Researcher: The target is a DUF2059 domain-containing protein from Tateyamaria.

Target sequence: MKSIICAVAFAATLATQATADVEADLDYLISQQVNRTMFEGALIAQRPLLVGAIENELRKRGMSVSDIERFLDIFMEEFIDEFTETMQDEARSMYKETFSEQEITDIAAFLRTPSGQAMVAATPSLMADGARRGQIAGVEAGNNAAPRVLRRIREEGITFDNPALIDQMIDEFDI

Starting minibinder: MSLADEFNDLFREYLDDGDDDEFYESLKSIVEEVVGGDDDDSIFAYLIMHFIYSLFRILKFIIN

The two are predicted to dock like this:
């Protein structure tokens, strides 16, 4: 009885500390991946459109707001705060469902390194560049691969129920 | 028609006693064009959609 009680108390203490360590690592991971700055940038980009649209509609209705820009800025500030908080709570659940505790610890440890920080800072540029380069690569792959595929199909004797389809594809690729 | 013209037409229709659900669905379609048109489930698409939706619901209340 005494040994079992002590083991349970010890395990509960270790579990509490491990949970707190994982939660701190989750907090850090979330702060680096889901933050106010990323959301603020997206909404501020819409500001000129929204100011213009609101002023135009109010004017048509014979209405005005003493400072529409300030109204919009206050709304953006409060909305971004609430959206960020909610998304960070959701991200916590998502990461706990996706990753083991060891993986969370390892990822957080990496993100704390100078290289981890450099990767976080570069990610938006790398994603935009990668999408552009992927489009170029996809066009080249399609243009270069299609005639080679059609040639191999012919060489290997692969046939289709509609032979005119192959001829149509050959014409589209100018072989 | 420009993207701004599409937004303005949608906003006017909604503020003139438009339906909330119809406004949301139309807004979703337009925002997909702004974010890049690939995936309407992106975090930024949801952010922009819900911000505009909430803002114009308040404006509709003020106007009416």
């Amino acid at each position: 009885m005494k040994s079992i009680i002590c083991a349970v108390a010890f395990a509960a203490t270790l579990a509490t500390q491990a949970t707190a360590d994982v939660e701190a690592d989750l907090d850090y991971l979330i702060s680096q991946q889901v933050n106010r700055t990323m959301f603020e940038g997206a909404l501020i980009a819409q500001r000129p459109l929204l100011v213009g649209a609101i002023e135009n509609e109010l004017r048509k209705r014979g209405m005005s707001v003493s400072d529409i820009e300030r109204f919009l800025d206050i709304f953006m500030e409060e909305f971004i705060d609430e959206f960020t908080e909610t998304m960070q709570d959701e991200a916590r659940s998502m990461y706990k469902e996706t990753f083991s505790e060891q993986e969370i610890t390892d990822i957080a440890a990496f993100l704390r390194t100078p290289s981890g920080q450099a990767m976080v800072a570069a990610t938006p540029s790398l994603m935009a560049d990668g999408a552009r380069r992927g489009q170029i690569a996809g066009v080249e792959a399609g243009n270069n691969a299609a005639p080679r595929v059609l040639r191999r199909i012919r060489e290997e004797g692969i046939t289709f129920d509609n032979p005119a389809l192959i001829d149509q594809m050959i014409d589209e690729f100018d072989i | 028609m420009s993207l701004a013209d599409e937004f303005n037409d949608l906003f006017r229709e909604y503020l003139d006693d438009g339906d909330d659900d119809e406004f949301y669905e139309s807004l979703k379609s337009i925002v997909e064009e702004v974010v890049g048109g690939d995936d309407d489930d992106s975090i930024f698409a949801y952010l922009i959609m819900h911000f505009i939706y909430s803002l114009f619901r308040i404006l509709k209340f003020i106007i009416n």

Modeller: All structures and binding effects here are computed, and only experiments could confirm them.

Researcher: The first step is Phe44Tyr + Phe51Leu + Ser54Asp in binder helix 3. On the target, Phe44 meets Met38, Phe39 and Ala42; Phe51 sits among Leu43, Leu50, Leu72, Phe75, Met76 and Phe79; and Ser54 touches Phe75. What happens?

Modeller: It scores far below the starting design, our reference. No reliable pose emerges, but shrinking Phe51 and putting charge beside target Phe75 could both hurt in such nonpolar surroundings.

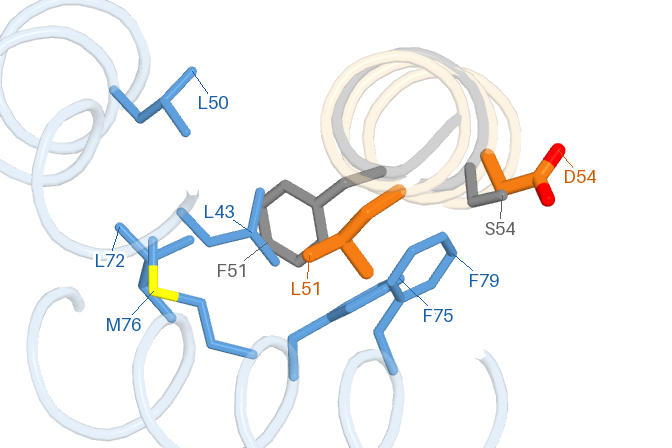
Phe51Leu and Ser54Asp overlaid on the earlier pose near target Leu50, Phe75 and Phe79, with old side chains gray, new ones orange and target residues blue. Throughout, dashed lines are the polar contacts of just the one model drawn; the text counts only contacts that most of the models share.

Researcher: What about Phe51Trp + Ser54Trp + Leu55Trp? All three original residues touch target Phe75, with Leu55 also reaching Phe71 and Leu72.

Modeller: This scores far below the reference. The binder cannot be placed with confidence; perhaps the tryptophans together are too bulky.

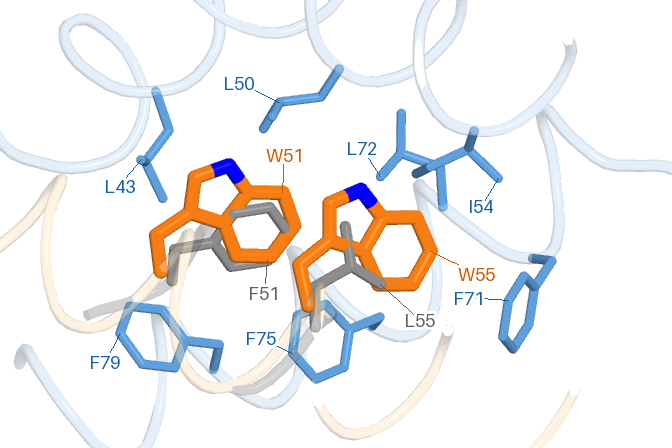
Phe51Trp and Leu55Trp near target Phe71, Leu72 and Phe75.

Researcher: And Leu47Pro + His50Tyr? Leu47 lies against target Phe39, Leu43, Phe79 and Phe83, while His50 grazes Phe79.

Modeller: The pair scores below the reference. Proline retains only target Phe83, and tyrosine still just grazes Phe79. Proline probably sacrifices packing and strains the helix.

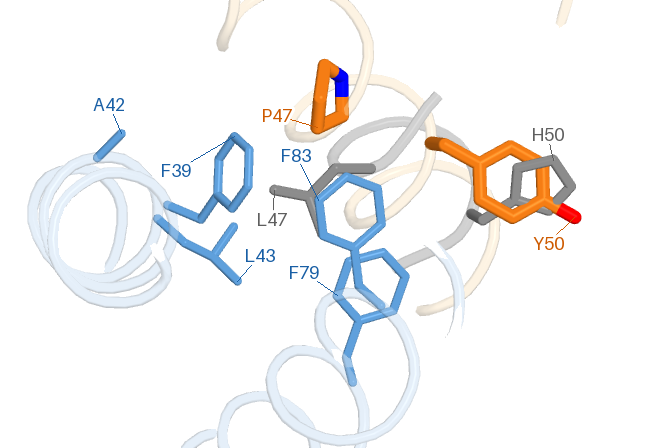
Leu47Pro and His50Tyr near target Phe39, Phe79 and Phe83.

Researcher: Asp16Lys + Leu47Met changes that same leucine and a loop aspartate that forms a salt bridge with target Arg61. How does it fare?

Modeller: It scores about level with the reference, which stays. Lysine finds no lasting partner, while methionine keeps leucine's contacts. The salt bridge appears dispensable.

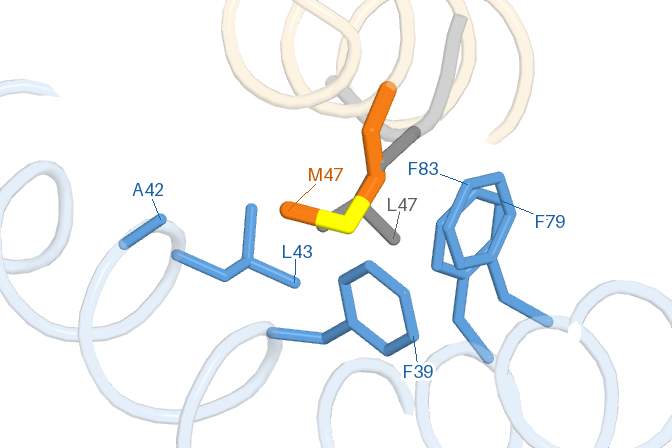
Leu47Met among target Phe39, Leu43, Phe79 and Phe83.

Researcher: What about Asn8Ala + Leu47Met + Met49Leu? Besides that leucine, it changes Asn8, which brushes target Ala53 and Glu57, and Met49, which has no stable contact.

Modeller: It scores above the reference and replaces it. Ala8 settles against target Ala53, Met47 holds Phe39, Leu43 and Phe83, and Leu49 stays off the interface. Binder Phe11 and Phe56 gain target Ile54. Small, helix-favoring alanine may seat helix 1 better, though its contribution is not isolated.

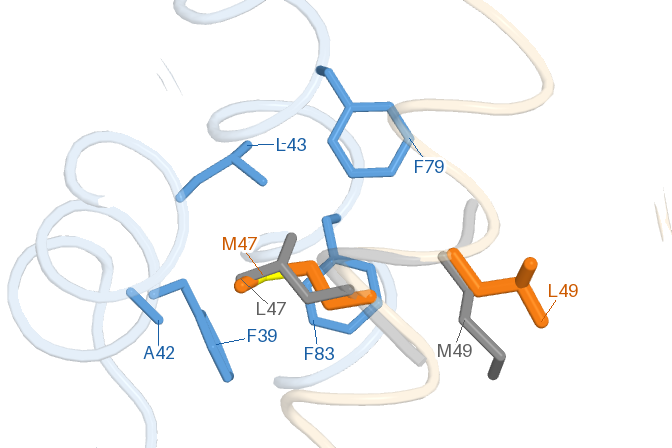
Leu47Met and Met49Leu, with target Phe39, Leu43 and Phe83.

Researcher: Next is Leu3Ala + Ala4Glu in helix 1, where both old residues skim target Leu49.

Modeller: This scores above the reference, so both changes carry forward. Ala3 still skims target Leu49, while Glu4 rests on Gly52. Glycine has no side chain, so the longer glutamate may cover surface that alanine cannot reach.

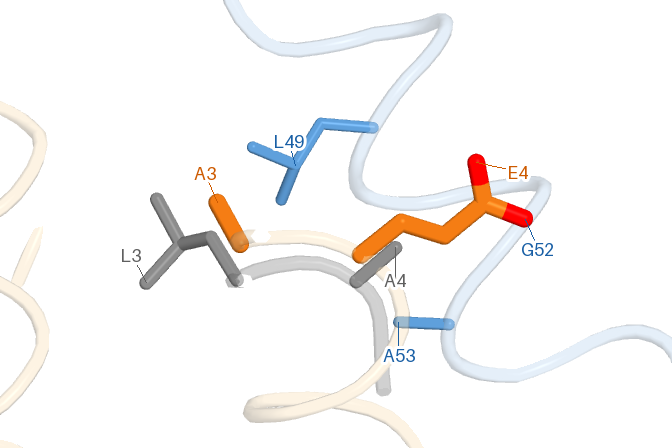
Leu3Ala and Ala4Glu near target Leu49, Gly52 and Ala53.

Researcher: How about Phe11Tyr + Ile48Val? Phe11 contacts target Ile54 and Glu57, and Ile48 contacts Gln46.

Modeller: That scores far below the reference. Tyr11 shifts to target Ala53, Val48 only brushes Leu43, and binder Glu4, Ala8 and Arg12 lose their packing. The added hydroxyl may displace helix 1, while valine offers less surface.

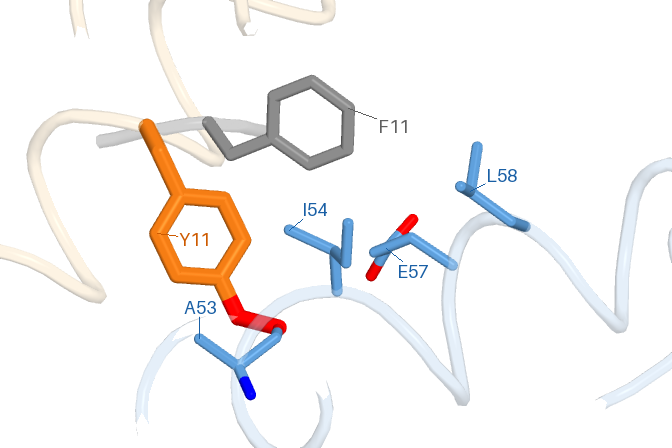
Phe11Tyr near target Ala53, Ile54 and Glu57.

Researcher: And Met47Phe + Ser54Ala + Leu55Thr? Met47 touches target Phe39, Leu43 and Phe83; Ser54 touches Phe75; Leu55 spans Phe71, Leu72 and Phe75.

Modeller: Together they score far below the reference. Phe47 adds target Ala42 and Phe79, and Ala54 keeps Phe75, but Thr55 loses Phe71 and Leu72. A short, polar side chain probably suits that hydrophobic patch poorly.

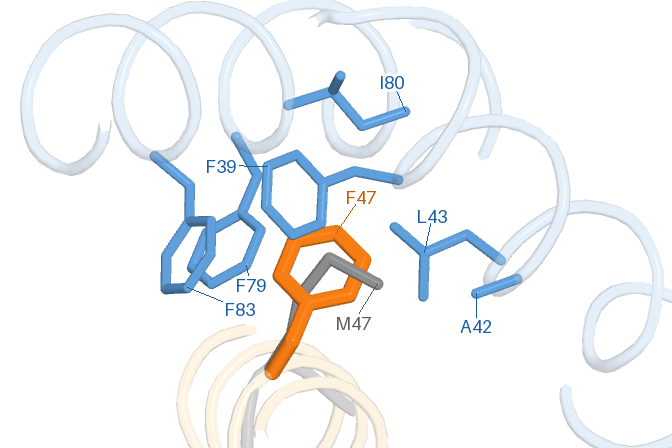
Met47Phe among target Phe39, Leu43, Phe79 and Phe83.

Researcher: What does Ala8Ser + Ile63Asp do? Ala8 sits on target Ala53, and Ile63 against Leu58 and Arg61.

Modeller: It scores below the reference. Serine makes only glancing contacts, and aspartate trades target Leu58 and Arg61 for Met63, forming no salt bridge. Lost nonpolar packing is a plausible cost at both sites.

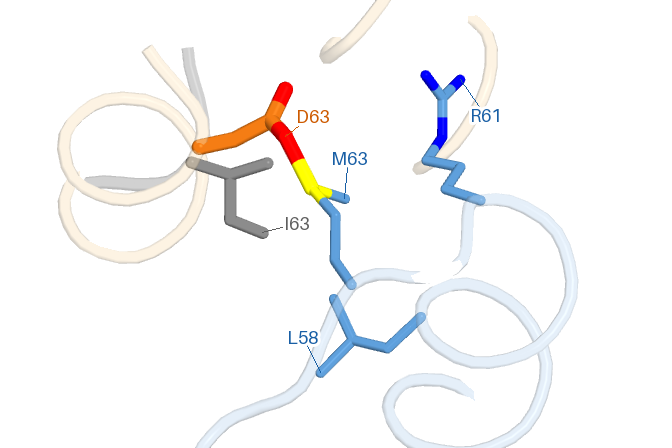
Ile63Asp near target Leu58, Arg61 and Met63.

Researcher: Consider Ile58Met + Leu59Glu. Binder Ile58 meets target Phe75, and Leu59 meets target Ile54, Leu58 and Phe71.

Modeller: The variant scores far below the reference. Met58 adds target Phe71, but Glu59 hardly engages leucine's former partners. Placing a carboxylate among those hydrophobic residues is likely costly.

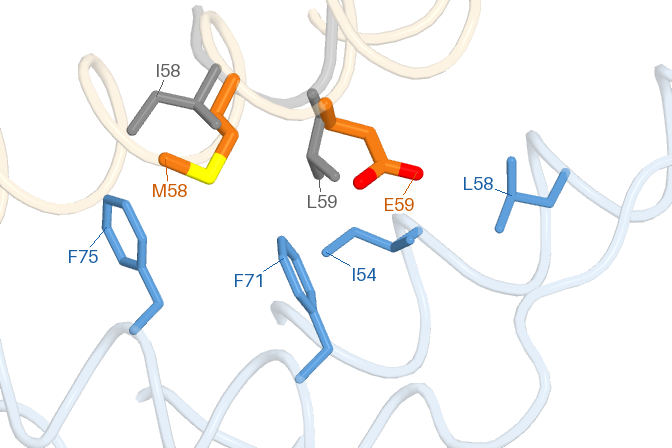
Ile58Met and Leu59Glu near target Ile54, Leu58, Phe71 and Phe75.

Researcher: And Ile43Trp + Ser54Val + Ile63Trp? Ile43 grazes target Phe39 and Phe83, Ser54 touches Phe75, and Ile63 touches Leu58 and Arg61.

Modeller: This scores far below the reference. Trp43 reaches target Val34 and Met87, Val54 keeps Phe75, and Trp63 adds Met63. However, binder Leu55 loses target Leu72, and Ile62 loses Phe71, suggesting that the added bulk unseats helix 3.

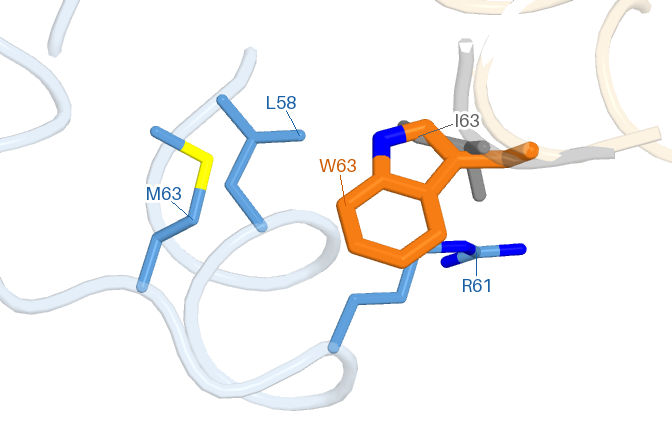
Ile63Trp beside target Leu58, Arg61 and Met63.

Researcher: What about Phe11Tyr + Leu59Tyr? Both old residues touch target Ile54, with Phe11 also on Glu57 and Leu59 on Leu58 and Phe71.

Modeller: They score far below the reference. Tyr11 keeps its partners, but Tyr59 exchanges target Ile54 and Phe71 for Met63, and binder Phe7, Ala8 and Leu15 lose contacts. Helix 1 loosens in both Tyr11 variants, though neither isolates that change.

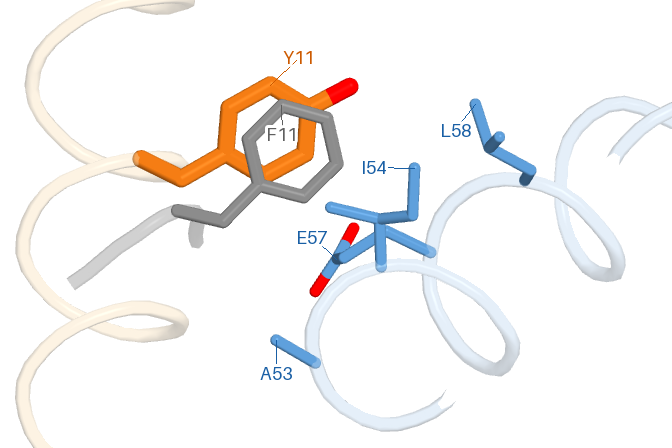
Phe11Tyr beside target Ile54, Glu57 and Leu58.

Researcher: How does Val35Phe + Ile58Leu fare? Val35, in helix 2, lightly touches target Gln46, and Ile58 rests on Phe75.

Modeller: It scores above the reference and takes its place. Phe35 lies against target Gln46 and Leu49, while binder Leu58 spans target Phe71 and Phe75. Either may help by extending the packing without disturbing other contacts.

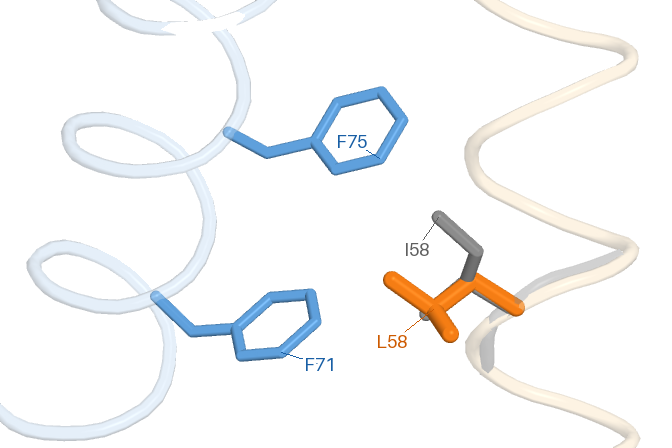
Ile58Leu beside target Phe71 and Phe75.

Researcher: Next comes Glu4Tyr + Leu55Ala. Glu4 covers target Gly52, and Leu55 contacts Phe71, Leu72 and Phe75.

Modeller: The result scores far below the reference. Tyr4 adds target Leu49, but Ala55 keeps only Phe75, and binder Phe51 loses target Leu72. As with threonine, shortening position 55 probably leaves a gap.

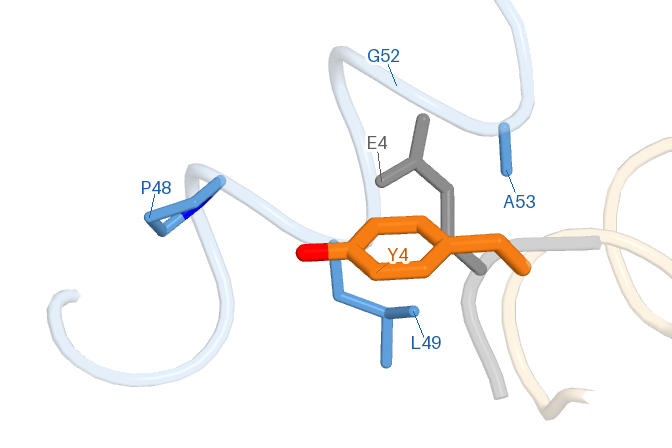
Glu4Tyr near target Leu49 and Gly52.

Researcher: And Asp9Ser + Arg12Lys? Asp9 has no regular partner, while Arg12 leans on target Glu57.

Modeller: The score is essentially unchanged, and the reference stays. Ser9 remains unengaged, and Lys12 keeps target Glu57 while lying near the similarly charged Lys60. Lysine seems an adequate substitute here.

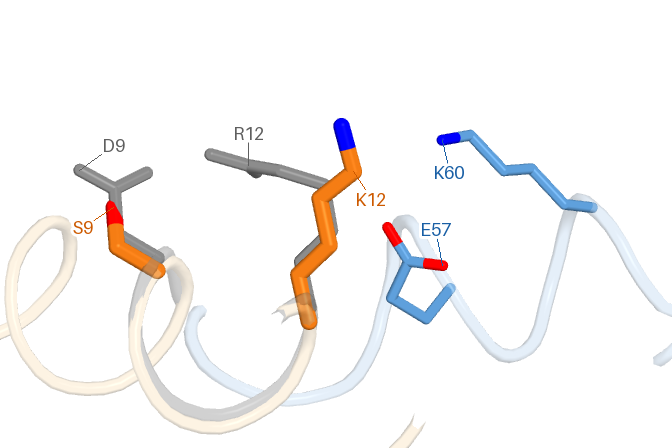
Asp9Ser and Arg12Lys, with target Glu57 and Lys60.

Researcher: What about Leu15Ile + Ile43Thr? Leu15 touches target Glu57, and Ile43 now touches Phe39 and Met87.

Modeller: It scores roughly even with the reference and is not kept. Ile15 moves to target Arg61, which regains its salt bridge with binder Asp16, while Thr43 makes only light contacts. These positions may be tolerant, or the effects may cancel.

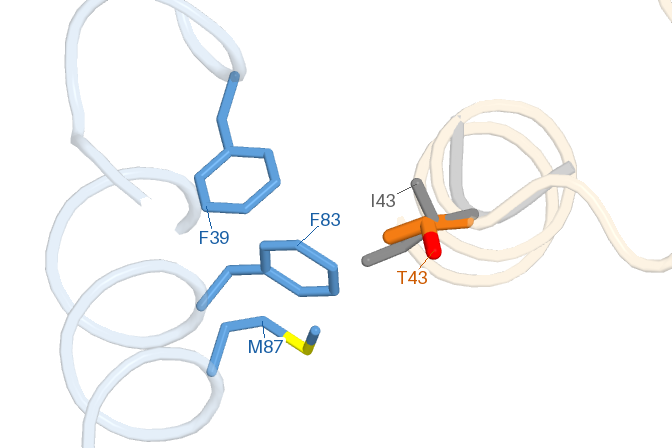
Ile43Thr near target Phe39, Phe83 and Met87.

Researcher: And Phe7Trp + His50Ile? Phe7 rests on target Leu49, and His50 skims Phe79.

Modeller: This pair scores far below the reference. Trp7 keeps target Leu49 and Ile50 gains Phe83, but binder Glu4 and Ala8 lose their packing, and Phe11 slips from target Ile54 to Ala53. The larger ring may push helix 1 out of position.

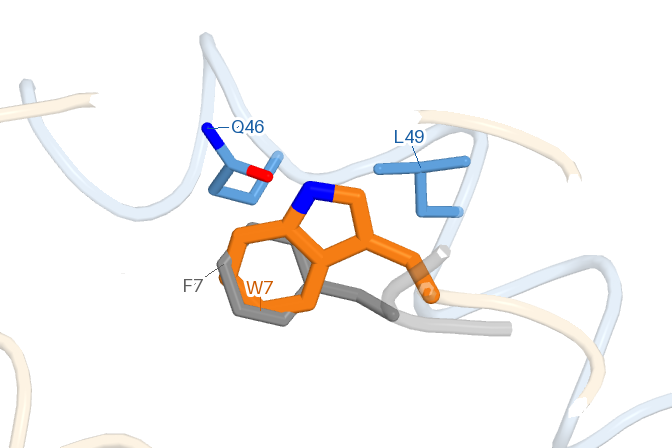
Phe7Trp near target Gln46 and Leu49, with the old binder overlaid on the new pose.

Researcher: Which design is best overall?

Modeller: The one carrying Leu3Ala + Ala4Glu + Asn8Ala + Val35Phe + Leu47Met + Met49Leu + Ile58Leu. It scores far above the start, and its interface is predicted with confidence.

Final sequence: MSAEDEFADLFREYLDDGDDDEFYESLKSIVEEVFGGDDDDSIFAYMILHFIYSLFRLLKFIIN

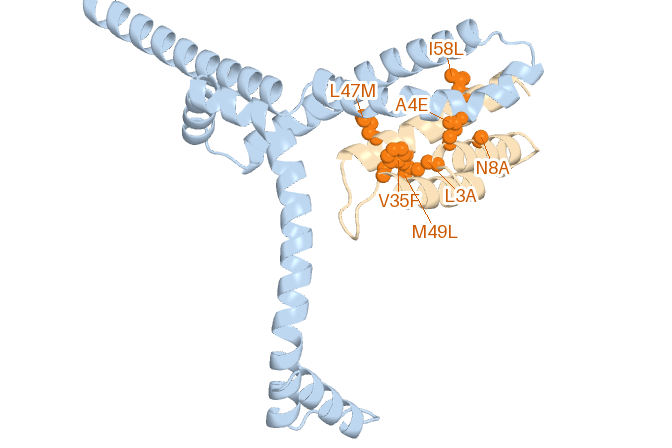
The final complex, with the target pale blue, the binder pale orange and side chains that differ from the start as orange spheres.

Researcher: What does this target want from a binder?

Modeller: The predictions favor a closely fitted hydrophobic face on helix 3. Binder Phe51 sits at its center, with leucines at 55, 58 and 59 covering the patch around target Phe71 and Phe75. Binder Phe44 and a methionine or leucine at 47 cover target Phe39, while Ile63 meets target Leu58. On helix 1, they favor Glu4 over target Gly52, a small Ala8 against target Ala53, and phenylalanines at 7 and 11. Helix 2 contributes Phe35 against target Gln46 and Leu49.

They disfavor acidic residues at binder positions 54, 59 and 63, short side chains at 55, proline at 47, tyrosine at 11 or 59, and tryptophan at the interface sites tried. Because the changes come in groups, these individual preferences are inferences. Overall, the predictions favor new contacts that preserve the central hydrophobic packing and keep helix 1 seated.